Tuning a nanobody against BolA

The starting design is a 117-residue nanobody that sits across a helix and a neighbouring strand of its target, the cell division protein BolA from Oceanospirillales. No experiments stand behind the structures or outcomes here; all are predictions.

Target sequence: MSSADIQALLEKEFPGSEITIEEGYHNEIEVVSEAFEGKSAVKRQQMVYKPLTELITGGTVHAVKISALTPAEKN

Starting nanobody: QLQLVESGGGLVQAGGSLRLSCTASGSAAVMGWFRQGPGKEREFVAVIFVADGTTYYVDSVKGRFTISRDNAKNTLYLQMNSLKSEDTAVYYCAAALDTEHIKFGYWGKGTRVTVSS

Predicted complex (target, then binder):
Amino acid sequence: MSSADIQALLEKEFPGSEITIEEGYHNEIEVVSEAFEGKSAVKRQQMVYKPLTELITGGTVHAVKISALTPAEKN
Amino acid sequence: QLQLVESGGGLVQAGGSLRLSCTASGSAAVMGWFRQGPGKEREFVAVIFVADGTTYYVDSVKGRFTISRDNAKNTLYLQMNSLKSEDTAVYYCAAALDTEHIKFGYWGKGTRVTVSS
């Protein structure tokens, strides 16, 4: 499964977001979106994981590291 | 070392119901059910985030399967209704220790579900 598929699902879920995907042993995913304002870290992680469940069929995406930030939190 | 033990599998007619159980020996942050049908790769069925009970399902089981957890018994359930022959598989309980870094590193031995037509 490619990072392009992950990015497309995240762009649909988080329109206008900044998405960075680093492929490797884990898929390292950063999403920068205003949608995370007021959300706990755990809730943000759930929000990012939700669209990716579509890619888990066949066991493809089940090891991810998630960083979910607002634009104000991005350095 | 987290240990996971499944039970509740069996033979059932199409349209029937089964409830699977998974008892965990310790704490997990995310728990889920996966299944492997004959000649197929293991696939995601459902997950639950332990802290707040948020759930996600594969589309093919939505409306038919319900994942739940009894915190007091440290037991994960999968209620399977309206079973189809396509649901025939070995069902595995799995766990991840962290919501930021989700990796299902702990697996049970599985319980067999056979749905006959």

Numbering is sequential along each chain, with no antibody scheme. The nanobody's F44, F49, D52, T54, Y56 and T99 meet the helical face around BolA's Q45, Q46, Y49 and T53. Its E100 and I102 make backbone hydrogen bonds with BolA's strand at I66 and V64. Each design mutates the current lead, initially this nanobody, and is compared with it.

What do D52L and K103S together do to affinity? D52 hydrogen bonds to BolA's Q46, while K103 bonds to target Y25 and rests against target A63.

Result: They lower predicted affinity. The design has no reliable pose, so its contacts are unknown. Losing either hydrogen bond could contribute, but the mutations cannot be judged separately.

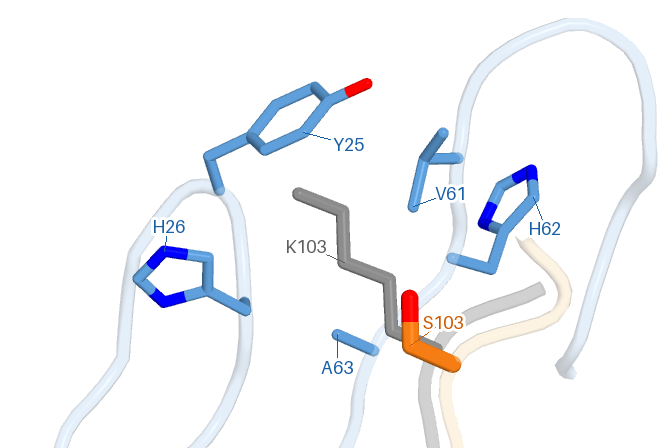
K103S is shown with the old side chain in gray, the new one in orange, and target Y25, H26, H62 and A63 in blue. In every panel, a dashed line is a polar contact in that particular model; the description keeps to bonds found in a majority of the models.

What happens to affinity when F104W is introduced? F104 only grazes BolA's Y49 and H62.

Result: Predicted affinity rises, and this becomes the current lead. W104 hydrogen bonds to target Y49, and the nanobody's F34 gains contact with target I56. Tryptophan's ring NH, a donor that phenylalanine lacks, probably helps.

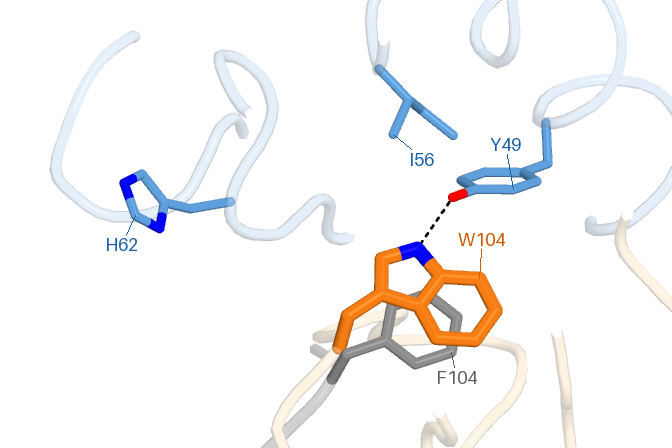
F104W is shown with target Y49, I56 and H62.

Does F49L help or hurt binding? The nanobody's F49 lies against BolA's Q46 and Y49.

Result: It hurts predicted binding badly, and no dependable pose emerges. Leucine is still hydrophobic, so the loss suggests that this stretch of helix needs a broad, flat ring against it.

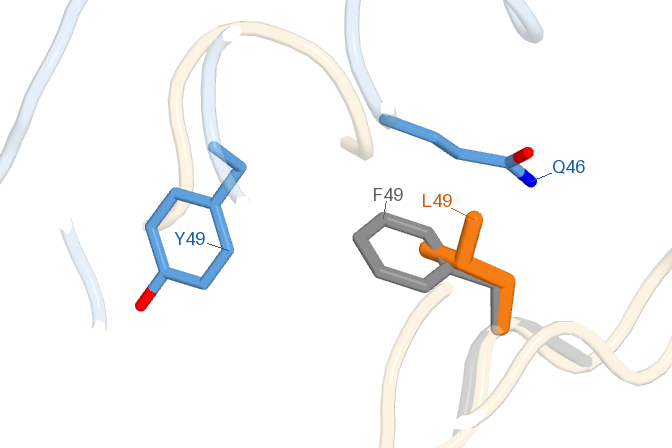
F49L is laid onto the earlier design's pose beside target Q46 and Y49.

Is E100Y worth pursuing? E100 touches BolA's Q45 and uses its backbone to hydrogen bond with target Q45 and I66.

Result: No, it is predicted to bind far worse, with an uncertain placement. Tyrosine could make the same backbone bonds, so its bulk or the lost negative charge may be responsible.

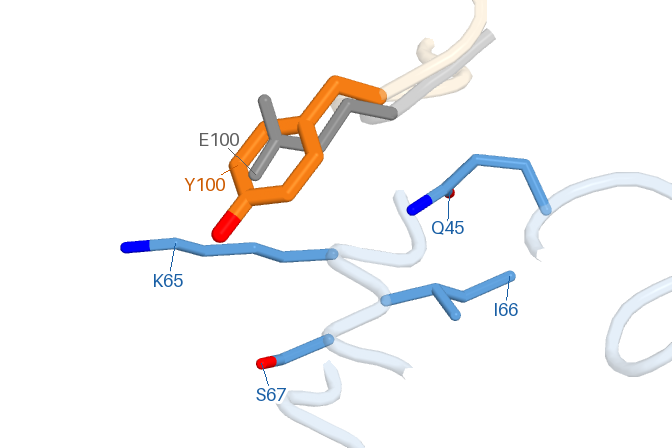
E100Y is shown with target Q45, K65, I66 and S67.

Is the K103R design a stronger or weaker binder than the current lead? In that lead, K103 simply rests against BolA's A63.

Result: Neither, it is predicted to be about on par, and K103 stays. Arginine keeps the same contact, plausibly because both side chains offer a long hydrocarbon stem.

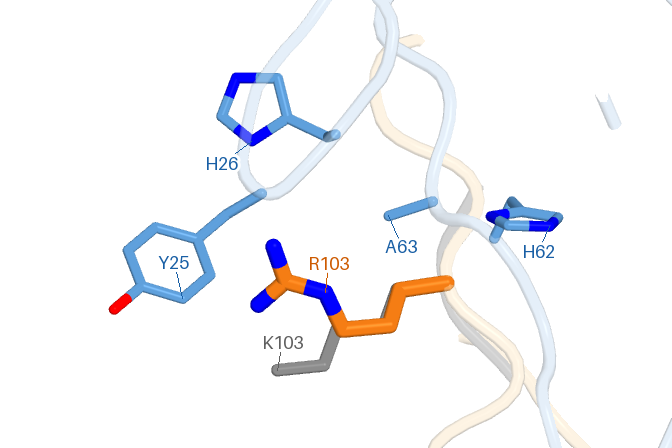
K103R is shown with target Y25, H26, H62 and A63.

What does I102R do to affinity? I102 nestles against BolA's Y49 while its backbone pairs with target V64.

Result: It sharply lowers predicted affinity and leaves no trustworthy pose. A long, charged side chain probably fits poorly where a compact hydrophobic one sits between helix and strand.

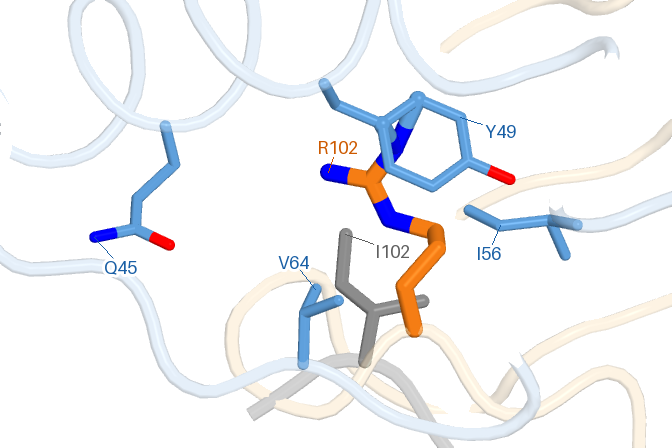
I102R is shown with target Q45, Y49, I56 and V64.

What happens to affinity with F49W? The phenylalanine being replaced covers BolA's Q46 and Y49.

Result: Computed affinity rises, and the mutation joins F104W in the current lead. W49 covers the same residues, while the nanobody's W107 gains contact with target V61. The larger ring may fit the helix surface more fully.

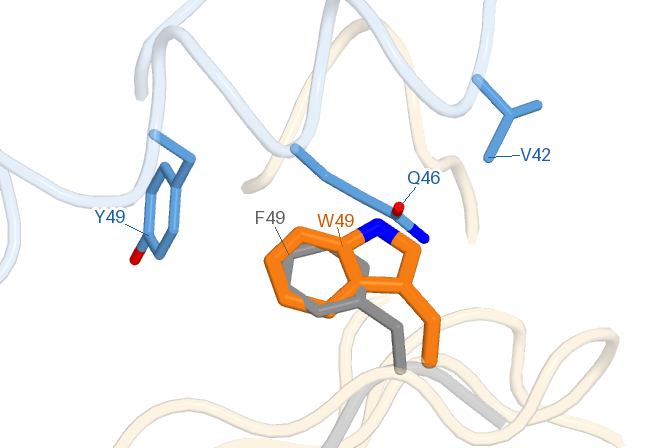
F49W is shown with target V42, Q46 and Y49.

Does W104S help or hurt? In the current lead, W104 hydrogen bonds to BolA's Y49 and leans on target V61.

Result: It hurts greatly in the prediction, and the nanobody cannot be placed with confidence. Serine can form hydrogen bonds, but it is probably too short to make this one or fill the ring's space.

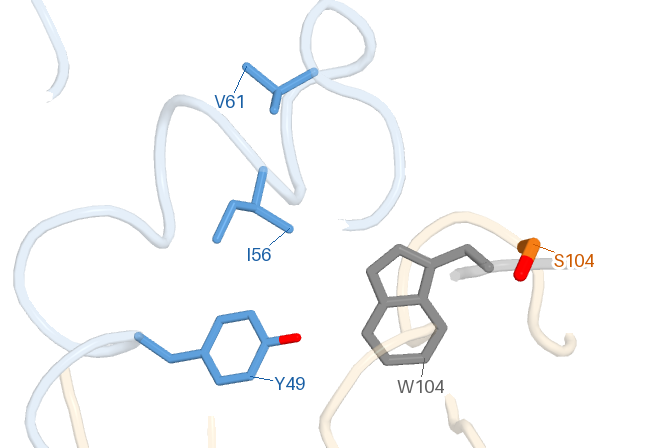
W104S is shown with target Y49, I56 and V61.

Is the combination of D52S and H101P worth pursuing? D52 hydrogen bonds to BolA's Q46, and H101 lies against target K65.

Result: No, it is expected to bind far worse, and its pose is unresolved. Proline might distort the strand-pairing segment, or serine might be a poorer partner for target Q46. This design cannot separate the two.

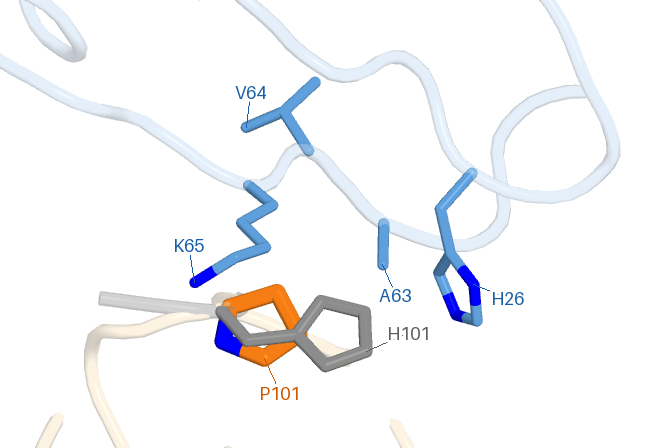
H101P is shown with target H26, A63, V64 and K65.

Do A51V and H101L together make a stronger or weaker binder? A51 has no consistent contact with BolA, while H101 touches target K65.

Result: Stronger by prediction, and both enter the current lead. V51 just brushes target V42, and L101 contacts target H26 and K65, although the nanobody's E100 loses its contacts with target Q45. Added hydrophobic surface may explain the gain, but neither mutation can claim it alone.

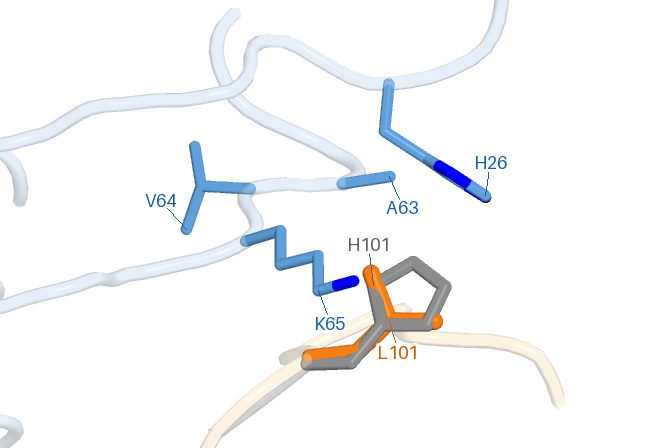
H101L is shown with target H26, A63, V64 and K65.

What does D52S alone do to affinity? D52 still hydrogen bonds to BolA's Q46.

Result: It lowers modelled affinity steeply. S52 also bonds to target Q46, so the contacts do not explain the drop. Aspartate's charge or geometry may matter beyond the mere presence of a bond.

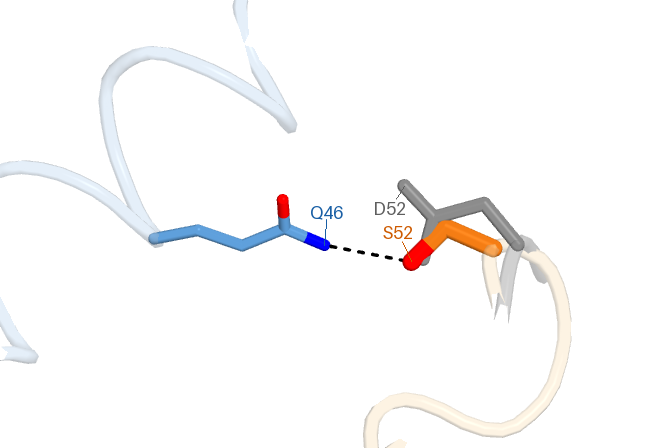
D52S is shown with target Q46.

What happens to affinity when W49F is introduced? W49 sits against BolA's Q46 and Y49.

Result: Predicted affinity falls. F49 reaches both residues, though the nanobody's E100 loses a contact it had with target K65. This agrees with the earlier comparison of these rings and again suggests that tryptophan's extra area is useful.

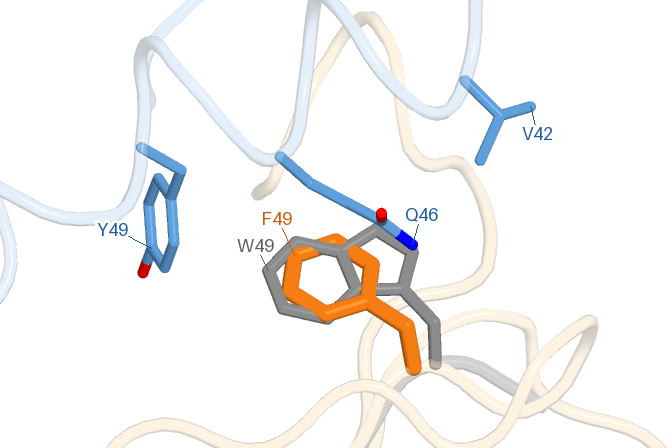
W49F is shown with target V42, Q46 and Y49.

Does W49Y help or hurt? It replaces the same tryptophan over BolA's Q46 and Y49.

Result: It hurts computed binding. The new tyrosine keeps contact with target Q46 but loses target Y49. A hydroxyl apparently cannot stand in for the second ring.

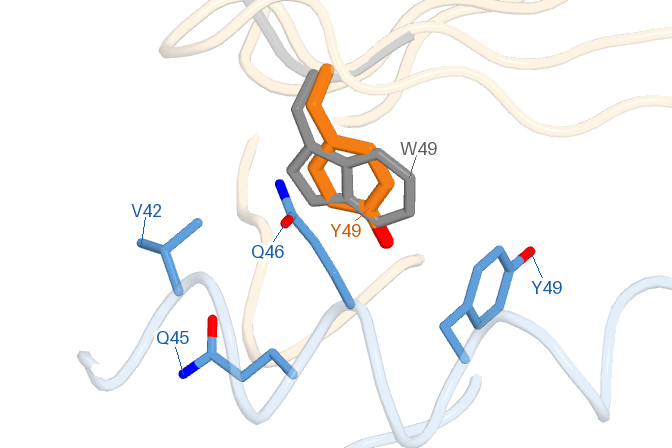
W49Y is shown with target V42, Q45, Q46 and Y49.

Is D98R worth pursuing? It reverses the charge of a residue with no lasting contact with BolA.

Result: Not for binding, which is predicted to be about unchanged, so D98 stays. R98 also makes no stable contact, which probably explains the tolerance. The nanobody's E100 loses its contact with target K65 at no evident cost.

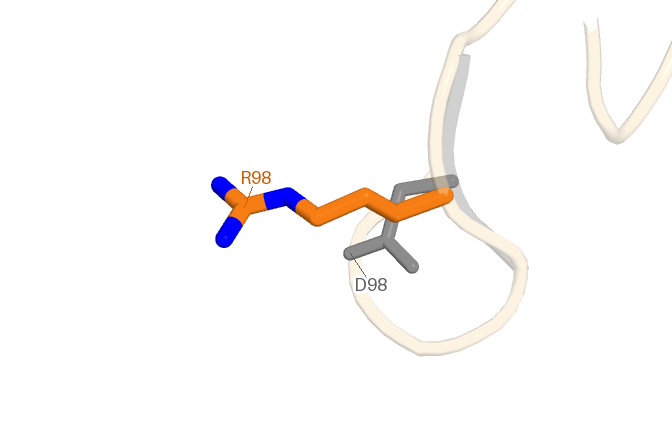
D98R is shown with no target residue close enough to draw.

Do W49F and E100D together give a stronger or weaker binder? W49 covers BolA's Q46 and Y49, while E100 touches target K65 and pairs with the backbone of target I66.

Result: Much weaker in the prediction. F49 keeps both contacts, and D100 keeps the backbone bond, touches target Q45 and forms a salt bridge with target K65. The loss exceeds that of W49F alone, so E100D seems to add a cost in this setting, which these contacts do not explain.

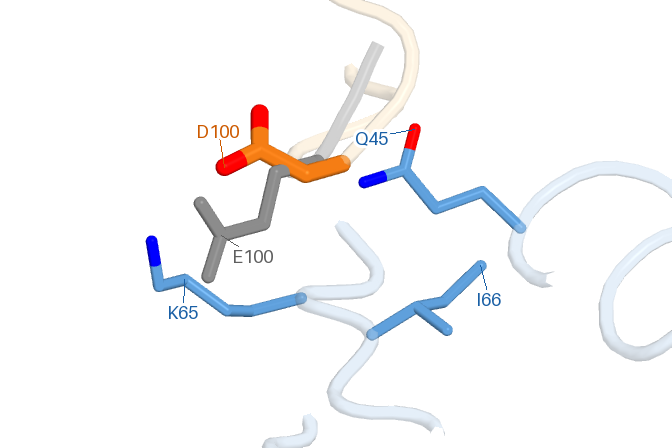
E100D is shown with target Q45, K65 and I66.

What does I102F do to affinity? I102 contacts BolA's Y49 and shares a backbone hydrogen bond with target V64.

Result: It greatly lowers predicted affinity. F102 keeps both interactions, while the nanobody's L101 gains contact with target A63 and its E100 loses target K65. These shifts offer no clear cause, but alongside I102R they suggest a site that suits a compact hydrophobic residue.

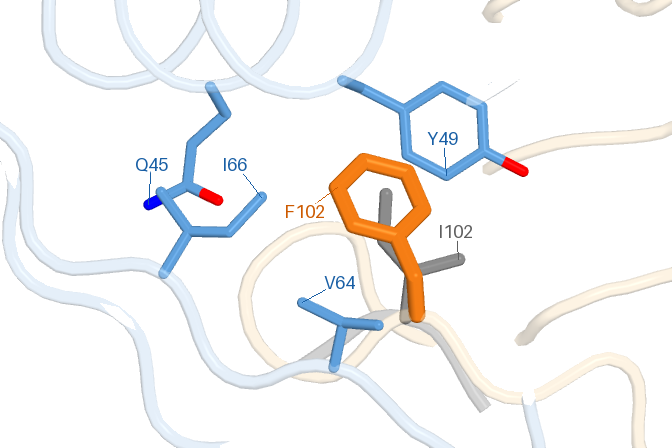
I102F is shown with target Q45, Y49, V64 and I66.

What happens to affinity with T55A and E100D together? T55 makes no regular contact with BolA, while E100 lies against target K65 and bonds to the backbone of target I66.

Result: Predicted affinity holds about steady, and the current lead stays. D100 keeps only the backbone bond. That may be enough when W49 is present, though compensation by T55A cannot be excluded.

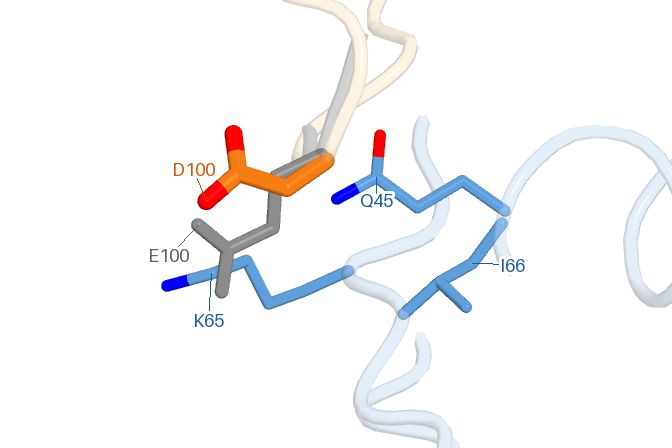
E100D is shown beside target Q45, K65 and I66.

The best design overall carries F49W, A51V, H101L and F104W. It is predicted to bind far better than the starting nanobody, and its interface is modelled with confidence.

Final sequence: QLQLVESGGGLVQAGGSLRLSCTASGSAAVMGWFRQGPGKEREFVAVIWVVDGTTYYVDSVKGRFTISRDNAKNTLYLQMNSLKSEDTAVYYCAAALDTELIKWGYWGKGTRVTVSS

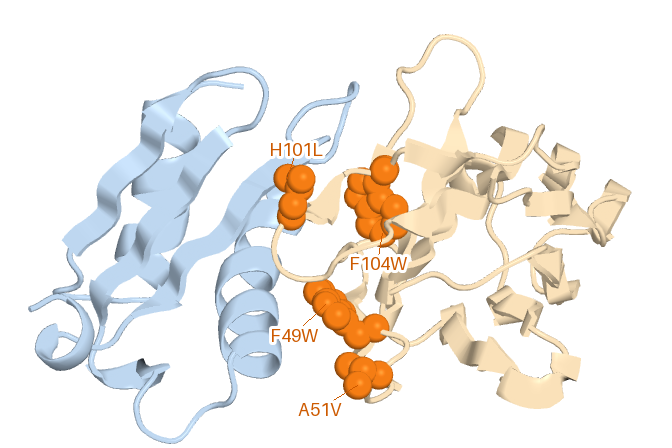
The final complex shows BolA in pale blue and the nanobody in pale orange, with side chains that differ from the start as orange spheres.

The predictions favor a binder that surrounds BolA's Y49 with three well-fitted side chains: tryptophan at 49 for a broad surface, tryptophan at 104 for a hydrogen bond, and a compact isoleucine at 102. They also favor aspartate at 52, which joins the nanobody's T54 and Y56 in bonding to target Q46. Along BolA's strand, the best design keeps backbone pairing through positions 100 and 102, with leucine at 101 between them, favored as a pair with valine at 51. The nanobody's F34 and F44 cover target I56, though neither is varied here.

Arginine is tolerated at 98 and 103 without predicted gain, and aspartate at 100 depends on the accompanying mutation. The predictions argue against smaller side chains at 49 or 104, serine at 52, tyrosine at 100, and arginine or phenylalanine at 102. Proline at 101 is suspect but untested alone. Several much poorer designs keep nearly all their modelled contacts, so preserving a contact is no assurance of preserving predicted affinity.